The starting design is an antibody Fv that sits across a strand, adjoining loops and helical segments of its target, an immunity protein 35 domain-containing protein from Nocardia. All structures and binding effects described here are predicted by computation, not measured in the laboratory.

Target sequence: MWSEAADLELLMDRLAAAGVAMLLRVDVERFDAGRPHWTVLLSGPALYPDNTIRVDAHGLGTGITRGLQRLREHDGDWEWLDDWV

Starting design: VH: EVQLQESGPSLVKPSQTLSLTCSVTGDSIENEFWSWIRKFPGNKLEYMGYILILGNANYHPSLKSRISITRDTSKNQYYLQLNSVTTEDTATYYCASDDLDVWGAGTTVTVSS VL: DIVLTQSPATLSVTPGDSVSLSCRASQSVTDDLHWYQQKSHESPRLLIKYASELESGIPSRFSGSGSGTDFTLSINSVETEDFGMYFCQQGIKLPKTFGGGTKLEIK

Predicted starting complex, target first:
């Protein structure tokens, strides 16, 4: 439990250092409709505004992994993400 | 539940601008990314582009010089504008949610003299 | 752009048969591959997301498998309402792209 929260914090700090903001939210409308309700949004200076990544998933961990897999395909030095997926 | 419906002309002359509207109900358009897709005769699907939460858009590179996707949040609508059309732009045009799980019914546009 | 190649182009079957449809990507798409059904005069309907996740409301006779570059949509015991076009679509890299489709038709 403690290590998982610290791992998420470390990931978000490394993303921020690389110019990527990560926002995580529960989407109440999607939850009520039985749709994937964990939204993962990646944005920031390393991604142009028109390249923002959005993933909706039934689980937070799945959503983060899928978002990072898409980020991995963007221009930039993203090979370090392989340790997180 | 989220519903999408396309509207606009069914016939456009070459060199004119194609303008389509997608009306969204059941969700505020500021909350998600929204897409335009078209299907050519012969069943080829092309992802044309999408509009992001902040109202900026991303476009398929082959269309970038003549496409515009915009929105009007007060009407809960987003729009496709395709300039300088040719007969090769004849297709059925769909609006859809970003993750492509909700689609409009589609509107067929013919480009002909 | 990532090219998705679907095979066969047409698959003729009798109701009750079990079938598999192939989608191959020109580069790895991880599991970011999705399957749609489209019947005549209808919009596409999402069947499978992320290679193997069955969409809510889709019959359990549909299933998906694969990762990376090779993907399969399987239909166990085809029913008459299943005839139509099937498309795969990748979301790993912009622009999102679709396969050319497989037509499932009655023999």
């Amino acid at each position: 439990m403690w290590s998982e929260a610290a791992d998420l914090e470390l990931l978000m700090d490394r993303l921020a250092a690389a110019g990527v903001a990560m926002l995580l939210r529960v989407d109440v409308e999607r939850f009520d409709a039985g749709r994937p309700h964990w939204t993962v949004l990646l944005s920031g200076p390393a991604l142009y505004p028109d390249n923002t990544i959005r993933v909706d998933a039934h689980g937070l961990g799945t959503g983060i992994t899928r978002g990072l897999q898409r980020l991995r395909e963007h221009d930039g030095d993203w090979e370090w993400l392989d340790d997180w997926v | 539940e989220v519903q999408l419906q396309e509207s606009g002309p069914s016939l456009v002359k070459p060199s004119q601008t194609l303008s389509l509207t997608c009306s969204v109900t059941g969700d505020s358009i500021e909350n998600e990314f929204w897409s335009w897709i078209r299907k050519f005769p012969g069943n080829k699907l092309e992802y044309m582009g999408y509009i992001l939460i902040l109202g900026n858009a991303n476009y398929h590179p082959s269309l970038k010089s003549r496409i515009s996707i915009t929105r009007d949040t007060s009407k809960n609508q987003y729009y496709l504008q395709l300039n300088s059309v040719t007969t090769e732009d004849t297709a059925t045009y769909y609006c859809a949610s970003d993750d492509l799980d909700v689609w409009g019914a589609g509107t067929t546009v013919t480009v002909s003299s | 752009d990532i090219v998705l190649t679907q095979s066969p182009a047409t698959l003729s079957v009798t109701p009750g048969d079990s079938v598999s449809l192939s989608c191959r990507a020109s580069q790895s798409v991880t599991d970011d591959l999705h399957w749609y059904q489209q019947k005549s005069h209808e919009s596409p309907r999402l069947l499978i997301k992320y290679a193997s996740e069955l969409e809510s409301g889709i019959p359990s006779r549909f299933s998906g498998s694969g990762s990376g570059t090779d993907f399969t949509l399987s239909i166990n015991s085809v029913e008459t309402e299943d005839f139509g076009m099937y498309f795969c679509q990748q979301g790993i890299k912009l622009p999102k792209t679709f396969g050319g489709g497989t037509k499932l038709e009655i023999k």

Numbering is sequential along each chain rather than by an antibody scheme. H: and L: mark the binder's heavy and light chains, and unprefixed residues belong to the target.

The heavy chain covers the strand and loops. H:Phe33 lies against Leu41, Thr52 and Arg54, while H:Asn56 and H:Asn58 hydrogen-bond to the loop from Pro49 to Asn51. H:Glu32, H:Asp99 and H:Asp101 form salt bridges among Arg30, Arg35 and Arg54. The light chain faces the helix bearing Arg66, Gln69, Arg70 and Glu73, pairing L:Asp31 and L:Glu53 with Arg66, and L:Asp32 with Arg70. Each variant is compared with the parent sequence, the best design at that point.

L:I92L replaces a CDR-L3 isoleucine that packs against Gln69, Arg70 and Glu73. In this variant, the predicted bond with the target is stronger than in the parent sequence, and the substitution is carried forward. Leucine keeps the same partners, and a salt bridge appears elsewhere between H:Lys64 and Asp50. Branching farther from the backbone may fit the nonpolar stems of these helix side chains better.

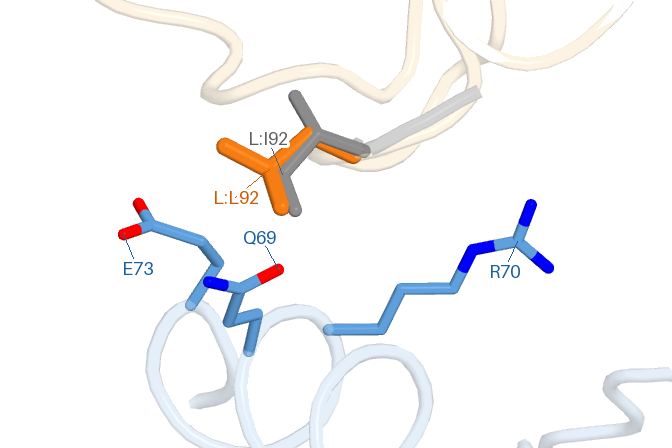
L:I92L beside Gln69, Arg70 and Glu73, with the old side chain in gray, the new one in orange and target residues in blue. Only one of the repeated predictions is pictured each time, with dashes for its possible hydrogen bonds; the text counts only contacts that most of the models share.

H:F33L changes the CDR-H1 ring that rests on Leu41, Thr52 and Arg54. The variant's predicted grip on the target is far looser than before. No reliable pose emerges, but leucine probably cannot cover this patch of strand and loop as a broad, flat ring does.

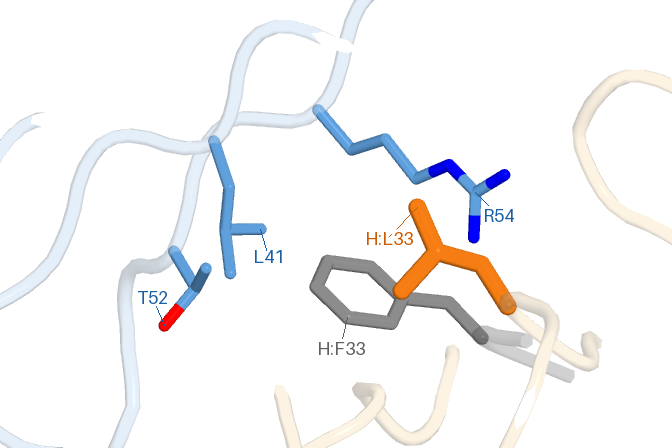
H:F33L with target residues Leu41, Thr52 and Arg54.

L:Y50Q substitutes the CDR-L2 tyrosine that packs on Arg66 and hydrogen-bonds to Arg70. In brief, predicted binding is much worse. The model cannot place this variant with confidence. Glutamine can still form hydrogen bonds, so the missing aromatic surface against Arg66 is a plausible cause.

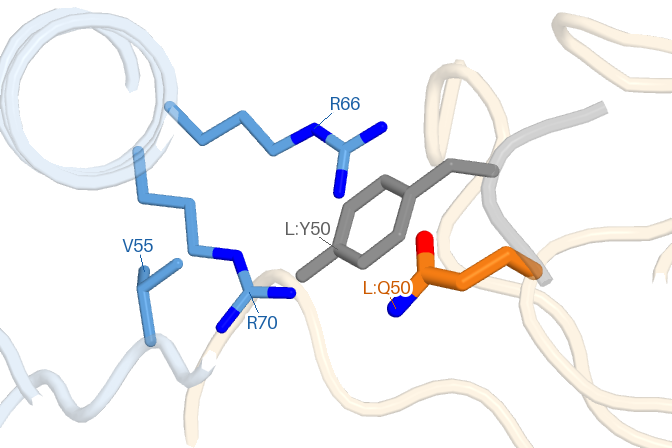
L:Y50Q with Val55, Arg66 and Arg70.

L:Y50P + L:E53Y changes the same tyrosine along with the nearby glutamate that pairs with Arg66. Binding under this combination is predicted to be severely impaired, and the pose is uncertain. Proline constrains the loop and the new tyrosine carries no charge, so either could be responsible.

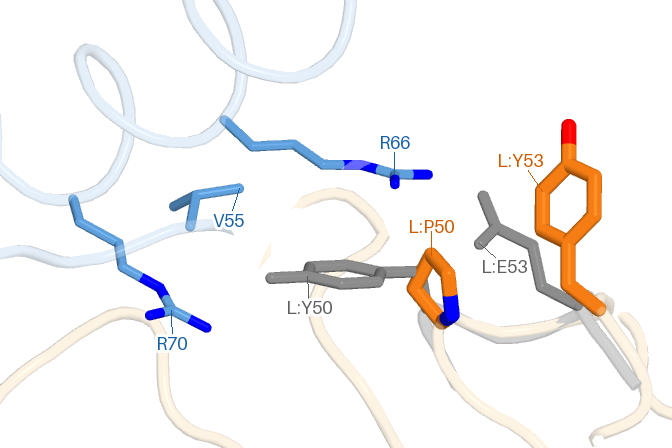
L:Y50P + L:E53Y laid onto the parent's pose, with Val55, Arg66 and Arg70.

H:L52M + L:G91P alters a CDR-H2 leucine that lies against Asn51 and Thr52, and a CDR-L3 glycine whose backbone hydrogen-bonds to Arg70. With both substitutions, binding is expected to be far poorer. No dependable arrangement is found. Proline may distort the backbone that meets Arg70, although a contribution from methionine cannot be excluded.

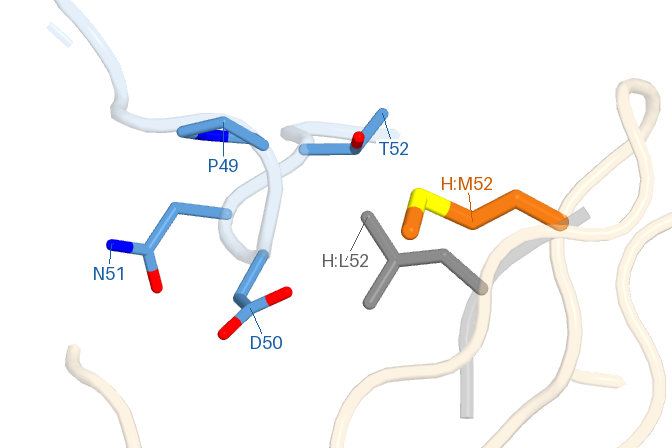
H:L52M with Pro49, Asp50, Asn51 and Thr52.

H:N58H replaces the CDR-H2 asparagine that hydrogen-bonds to Asn51 and the backbone of Asp50. The prediction, in short, is much worse binding. The variant has no well-defined pose. Histidine is also polar, but its larger ring probably cannot reproduce the geometry of the compact amide against this loop.

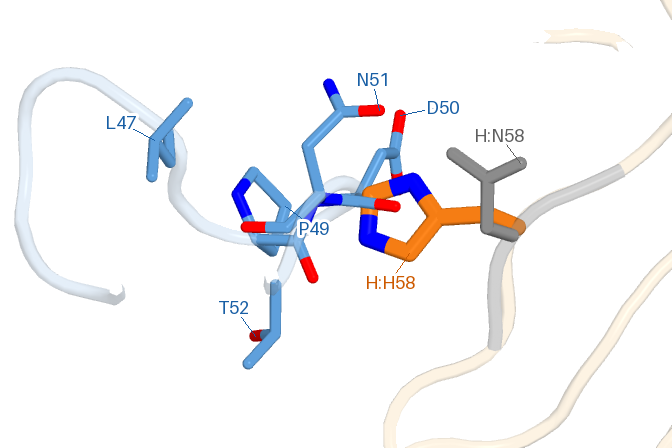
H:N58H laid onto the parent's pose, with Leu47, Pro49, Asp50, Asn51 and Thr52.

L:L92T changes the leucine now resting on Gln69, Arg70 and Glu73. Here the computed bond with the target is far weaker than in the parent sequence, and the placement is unreliable. Threonine is shorter and more polar than either leucine or isoleucine, which suggests that this site needs nonpolar bulk.

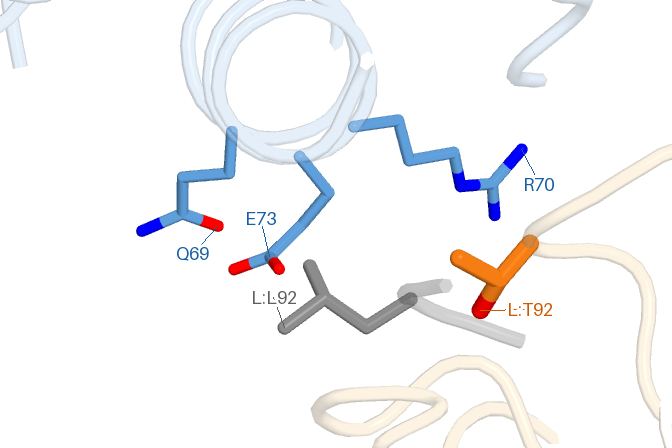
L:L92T with Gln69, Arg70 and Glu73.

L:T30L substitutes a CDR-L1 threonine that packs against Gln69. The variant's modelled grip is looser than before. Leucine still meets Gln69, but the H:Lys64 bridge to Asp50 and the packing of L:Lys93 on Glu73 are lost, and H:Glu32 approaches the like-charged Asp27. The larger side chain may shift the Fv enough to disturb these other sites.

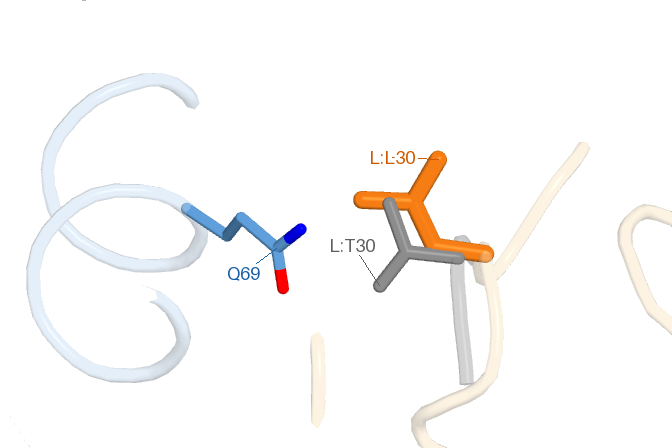
L:T30L with Gln69.

L:G91D adds an acidic side chain to the glycine whose backbone bonds to Arg70. In a word, the predicted result is worse. Aspartate forms a salt bridge with Arg70 in place of the backbone hydrogen bond. Arg70 already has an acidic partner in L:Asp32, so the extra charge may not repay the loss of glycine's small size and flexibility.

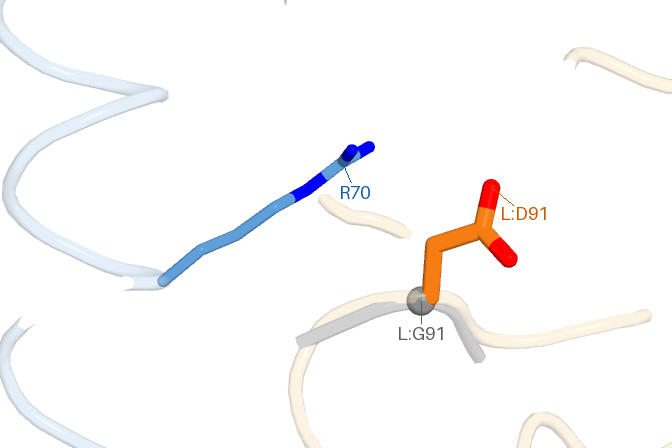
L:G91D with Arg70.

L:L92N + L:L94F changes two CDR-L3 leucines, the first packed on Gln69, Arg70 and Glu73, the second only grazing Asn51 and His74. Predicted binding under this pair is greatly impaired, with no trustworthy pose. A small polar residue at L:92 echoes the threonine variant, but crowding by phenylalanine could also contribute.

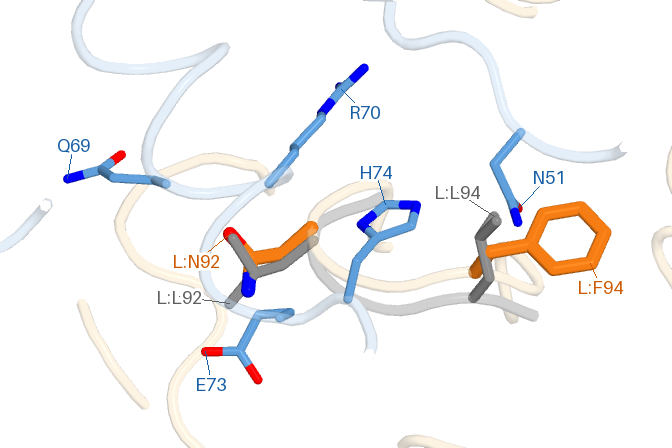
L:L92N + L:L94F laid onto the parent's pose, with Asn51, Gln69, Arg70, Glu73 and His74.

H:D27W + H:L52A replaces a CDR-H1 aspartate that has no consistent target contact in the parent, and the leucine against Asn51 and Thr52. With these substitutions, binding is expected to be better, and both enter the parent sequence. Tryptophan packs on Glu29, alanine only brushes Thr52, and H:Asn56 gains a hydrogen bond to Thr52, although H:Glu32 again nears Asp27. The indole may add useful surface where the starting design set an acid near Glu29, and alanine may let CDR-H2 settle differently. Neither can be credited alone.

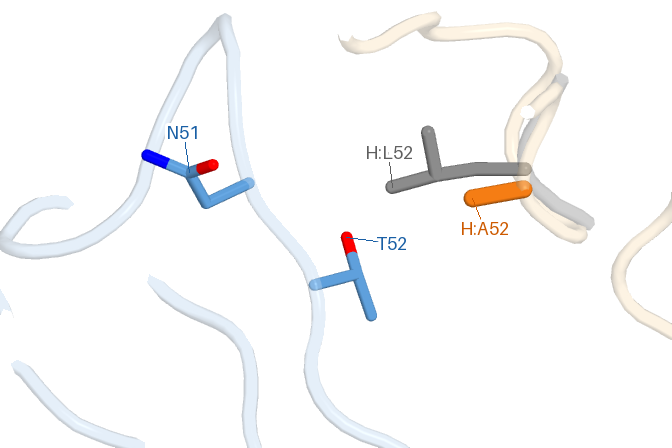
H:L52A with Asn51 and Thr52.

H:I53Q changes a CDR-H2 isoleucine that packs on Leu41. The prediction, in short, is better binding, and this variant becomes the parent sequence. Glutamine trades that packing for a hydrogen bond to Arg54. Its long, neutral side chain appears well suited to reaching the arginine without adding another acid near H:Glu32.

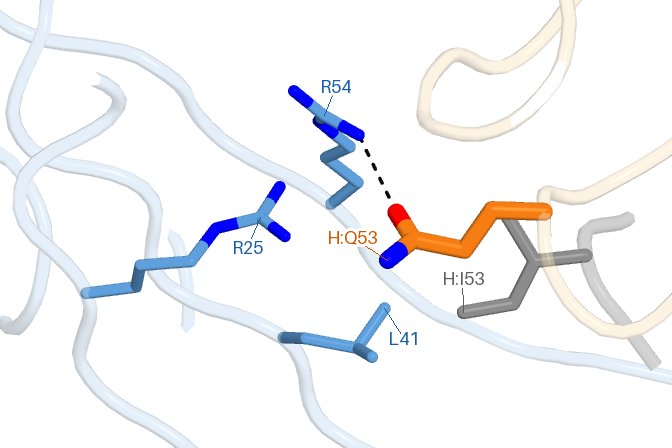
H:I53Q with Arg25, Leu41 and Arg54.

L:D31E lengthens the CDR-L1 acid that forms a salt bridge with Arg66. The predicted bond with the target is about as strong as in the parent sequence, which is retained. Glutamate gives up the bridge and makes only marginal contact with Gln69. This bridge may be dispensable because L:Glu53 also pairs with Arg66.

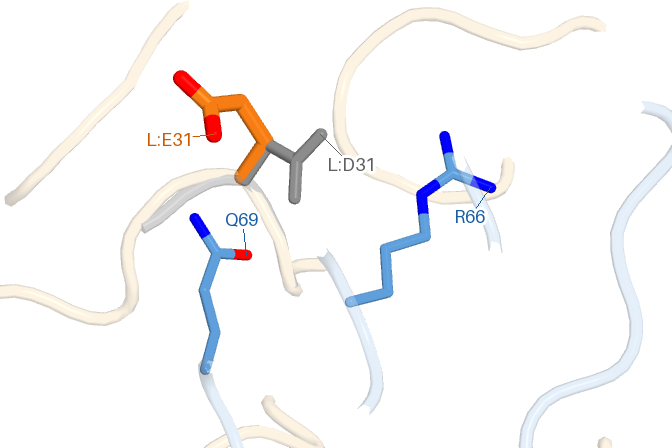
L:D31E with Arg66 and Gln69.

H:V102I enlarges a CDR-H3 valine at the fringe of Arg35. The computed grip is essentially no tighter or looser than before, so valine stays. Isoleucine is just as peripheral, which probably explains the tolerance. The accompanying loss of the bond from H:Asn56 to the Pro49 backbone has no evident cost.

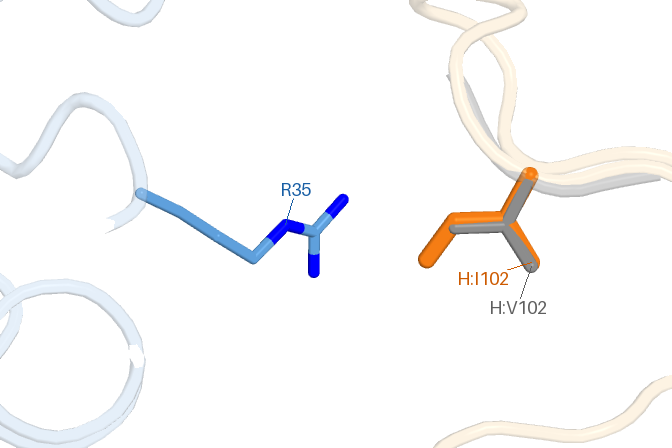
H:V102I with Arg35.

L:K93H replaces the CDR-L3 lysine that lies against Glu73. In brief, predicted binding is far worse. Histidine still packs on Glu73, and L:Leu94 gains packing on His74, so the contacts do not explain the drop. Losing a positive charge beside the glutamate is one possibility.

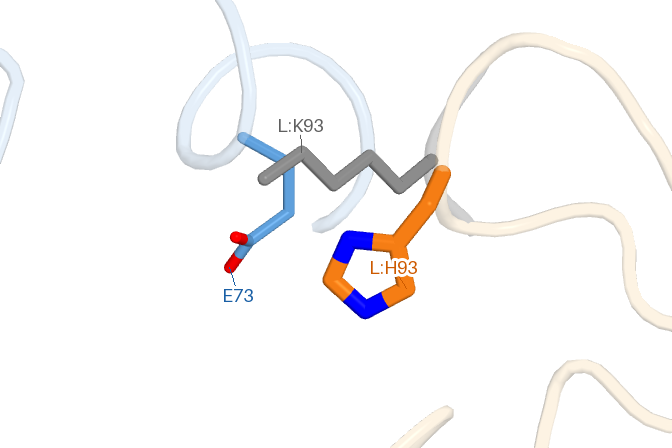
L:K93H with Glu73.

L:Y50L exchanges the tyrosine that contacts Arg66 and Arg70 for an aliphatic residue. Binding under this substitution is predicted to be severely impaired. Leucine packs on Arg66 but cannot hydrogen-bond to Arg70. The contacts of H:Trp27 with Ala33, H:Asn56 with Pro49 and L:Thr30 with Gln69 also disappear, while the H:Asn31 backbone gains a bond to Arg25. Taken with the glutamine variant, this suggests that the site needs both ring and hydroxyl.

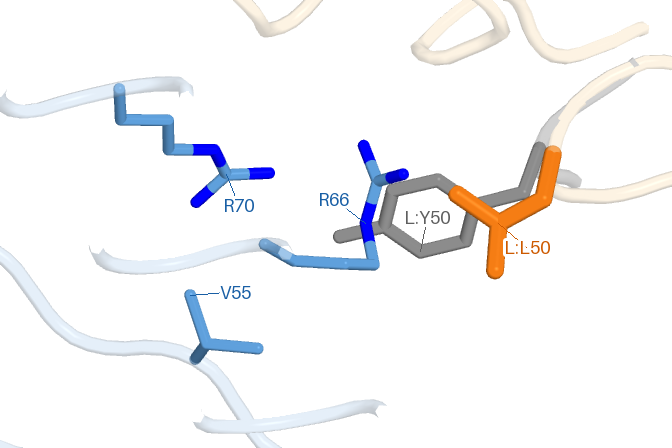
L:Y50L with Val55, Arg66 and Arg70.

H:D101P removes the CDR-H3 carboxylate that pairs with Arg35. With this substitution, binding is expected to be poorer. Proline scarcely reaches Arg35, H:Asp99 loses its bridges to Arg30 and Arg35, and H:Trp27 leaves Ala33. A backbone bond from H:Asp99 to Arg30 and new packing of H:Phe33 on Ile53 and H:Ala52 on Thr52 apparently do not make up for the lost charge pairing.

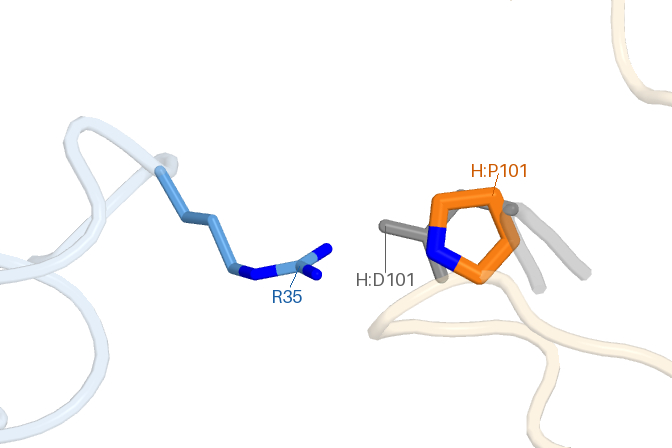
H:D101P with Arg35.

H:D101N converts the same Arg35-bound aspartate to its neutral amide. The prediction, in short, is much worse binding. Asparagine holds no stable contact, H:Asp99 trades its bridges with Arg30 and Arg35 for one with Arg54, and H:Asn56 releases Pro49. Backbone bonds form from H:Asp99 to Arg30 and from H:Leu100 to Arg35. Since asparagine nearly matches aspartate in shape, the charge probably organizes this network, though the contacts leave unclear why proline costs less.

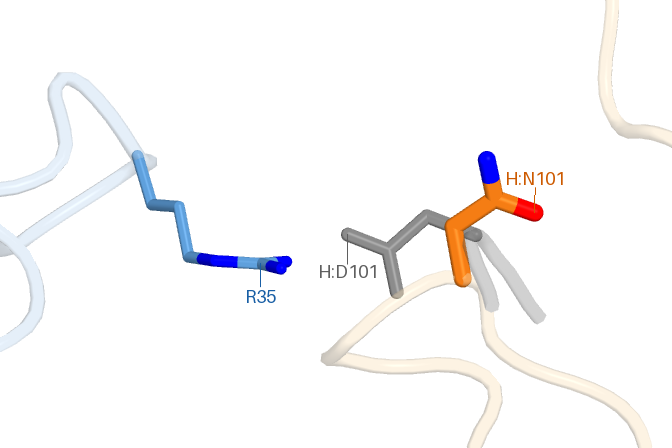
H:D101N with Arg35.

The best design overall is H:D27W + H:L52A + H:I53Q + L:I92L. It is predicted to bind far better than the starting design, with moderate confidence in the modelled interface.

Final design: VH: EVQLQESGPSLVKPSQTLSLTCSVTGWSIENEFWSWIRKFPGNKLEYMGYIAQLGNANYHPSLKSRISITRDTSKNQYYLQLNSVTTEDTATYYCASDDLDVWGAGTTVTVSS VL: DIVLTQSPATLSVTPGDSVSLSCRASQSVTDDLHWYQQKSHESPRLLIKYASELESGIPSRFSGSGSGTDFTLSINSVETEDFGMYFCQQGLKLPKTFGGGTKLEIK

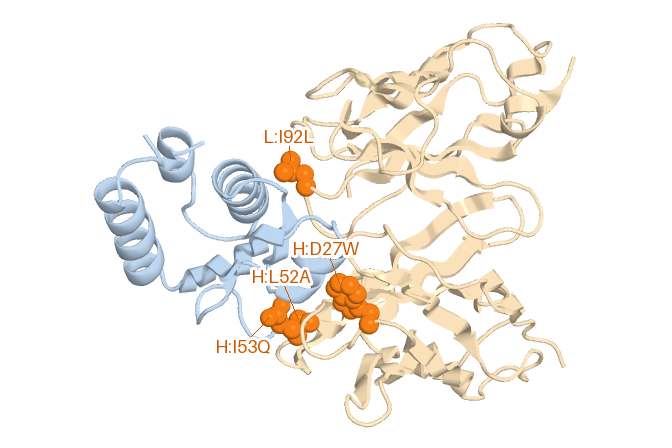
The whole final complex, with the target in pale blue, the binder in pale orange and side chains that differ from the start as orange spheres.

Against this arginine-rich surface, the predictions favor aromatic packing combined with well-placed acids and hydrogen bonds. On the heavy chain, they favor phenylalanine at H:33 over Leu41, Thr52 and Arg54, a compact amide at H:58 for Asp50 and Asn51, glutamine at H:53 for Arg54, and aspartate at H:101 for Arg35, alongside H:Asp99. Tryptophan at H:27, which in the final model covers Glu29, Arg30, Ala33 and Arg35, is supported only together with alanine at H:52. On the light chain, they favor tyrosine at L:50 for Arg66 and Arg70, glycine at L:91, leucine at L:92 against the helix, and lysine at L:93 beside Glu73. Conservative substitutions at L:31 and H:102 appear tolerated.

The predictions argue against removing either ring at H:33 or L:50, neutralizing H:101, making L:92 small and polar, placing histidine at H:58 or L:93, and adding bulk at L:30. They also disfavor trading the backbone contact at L:91 for an acid, even one that forms a salt bridge with Arg70.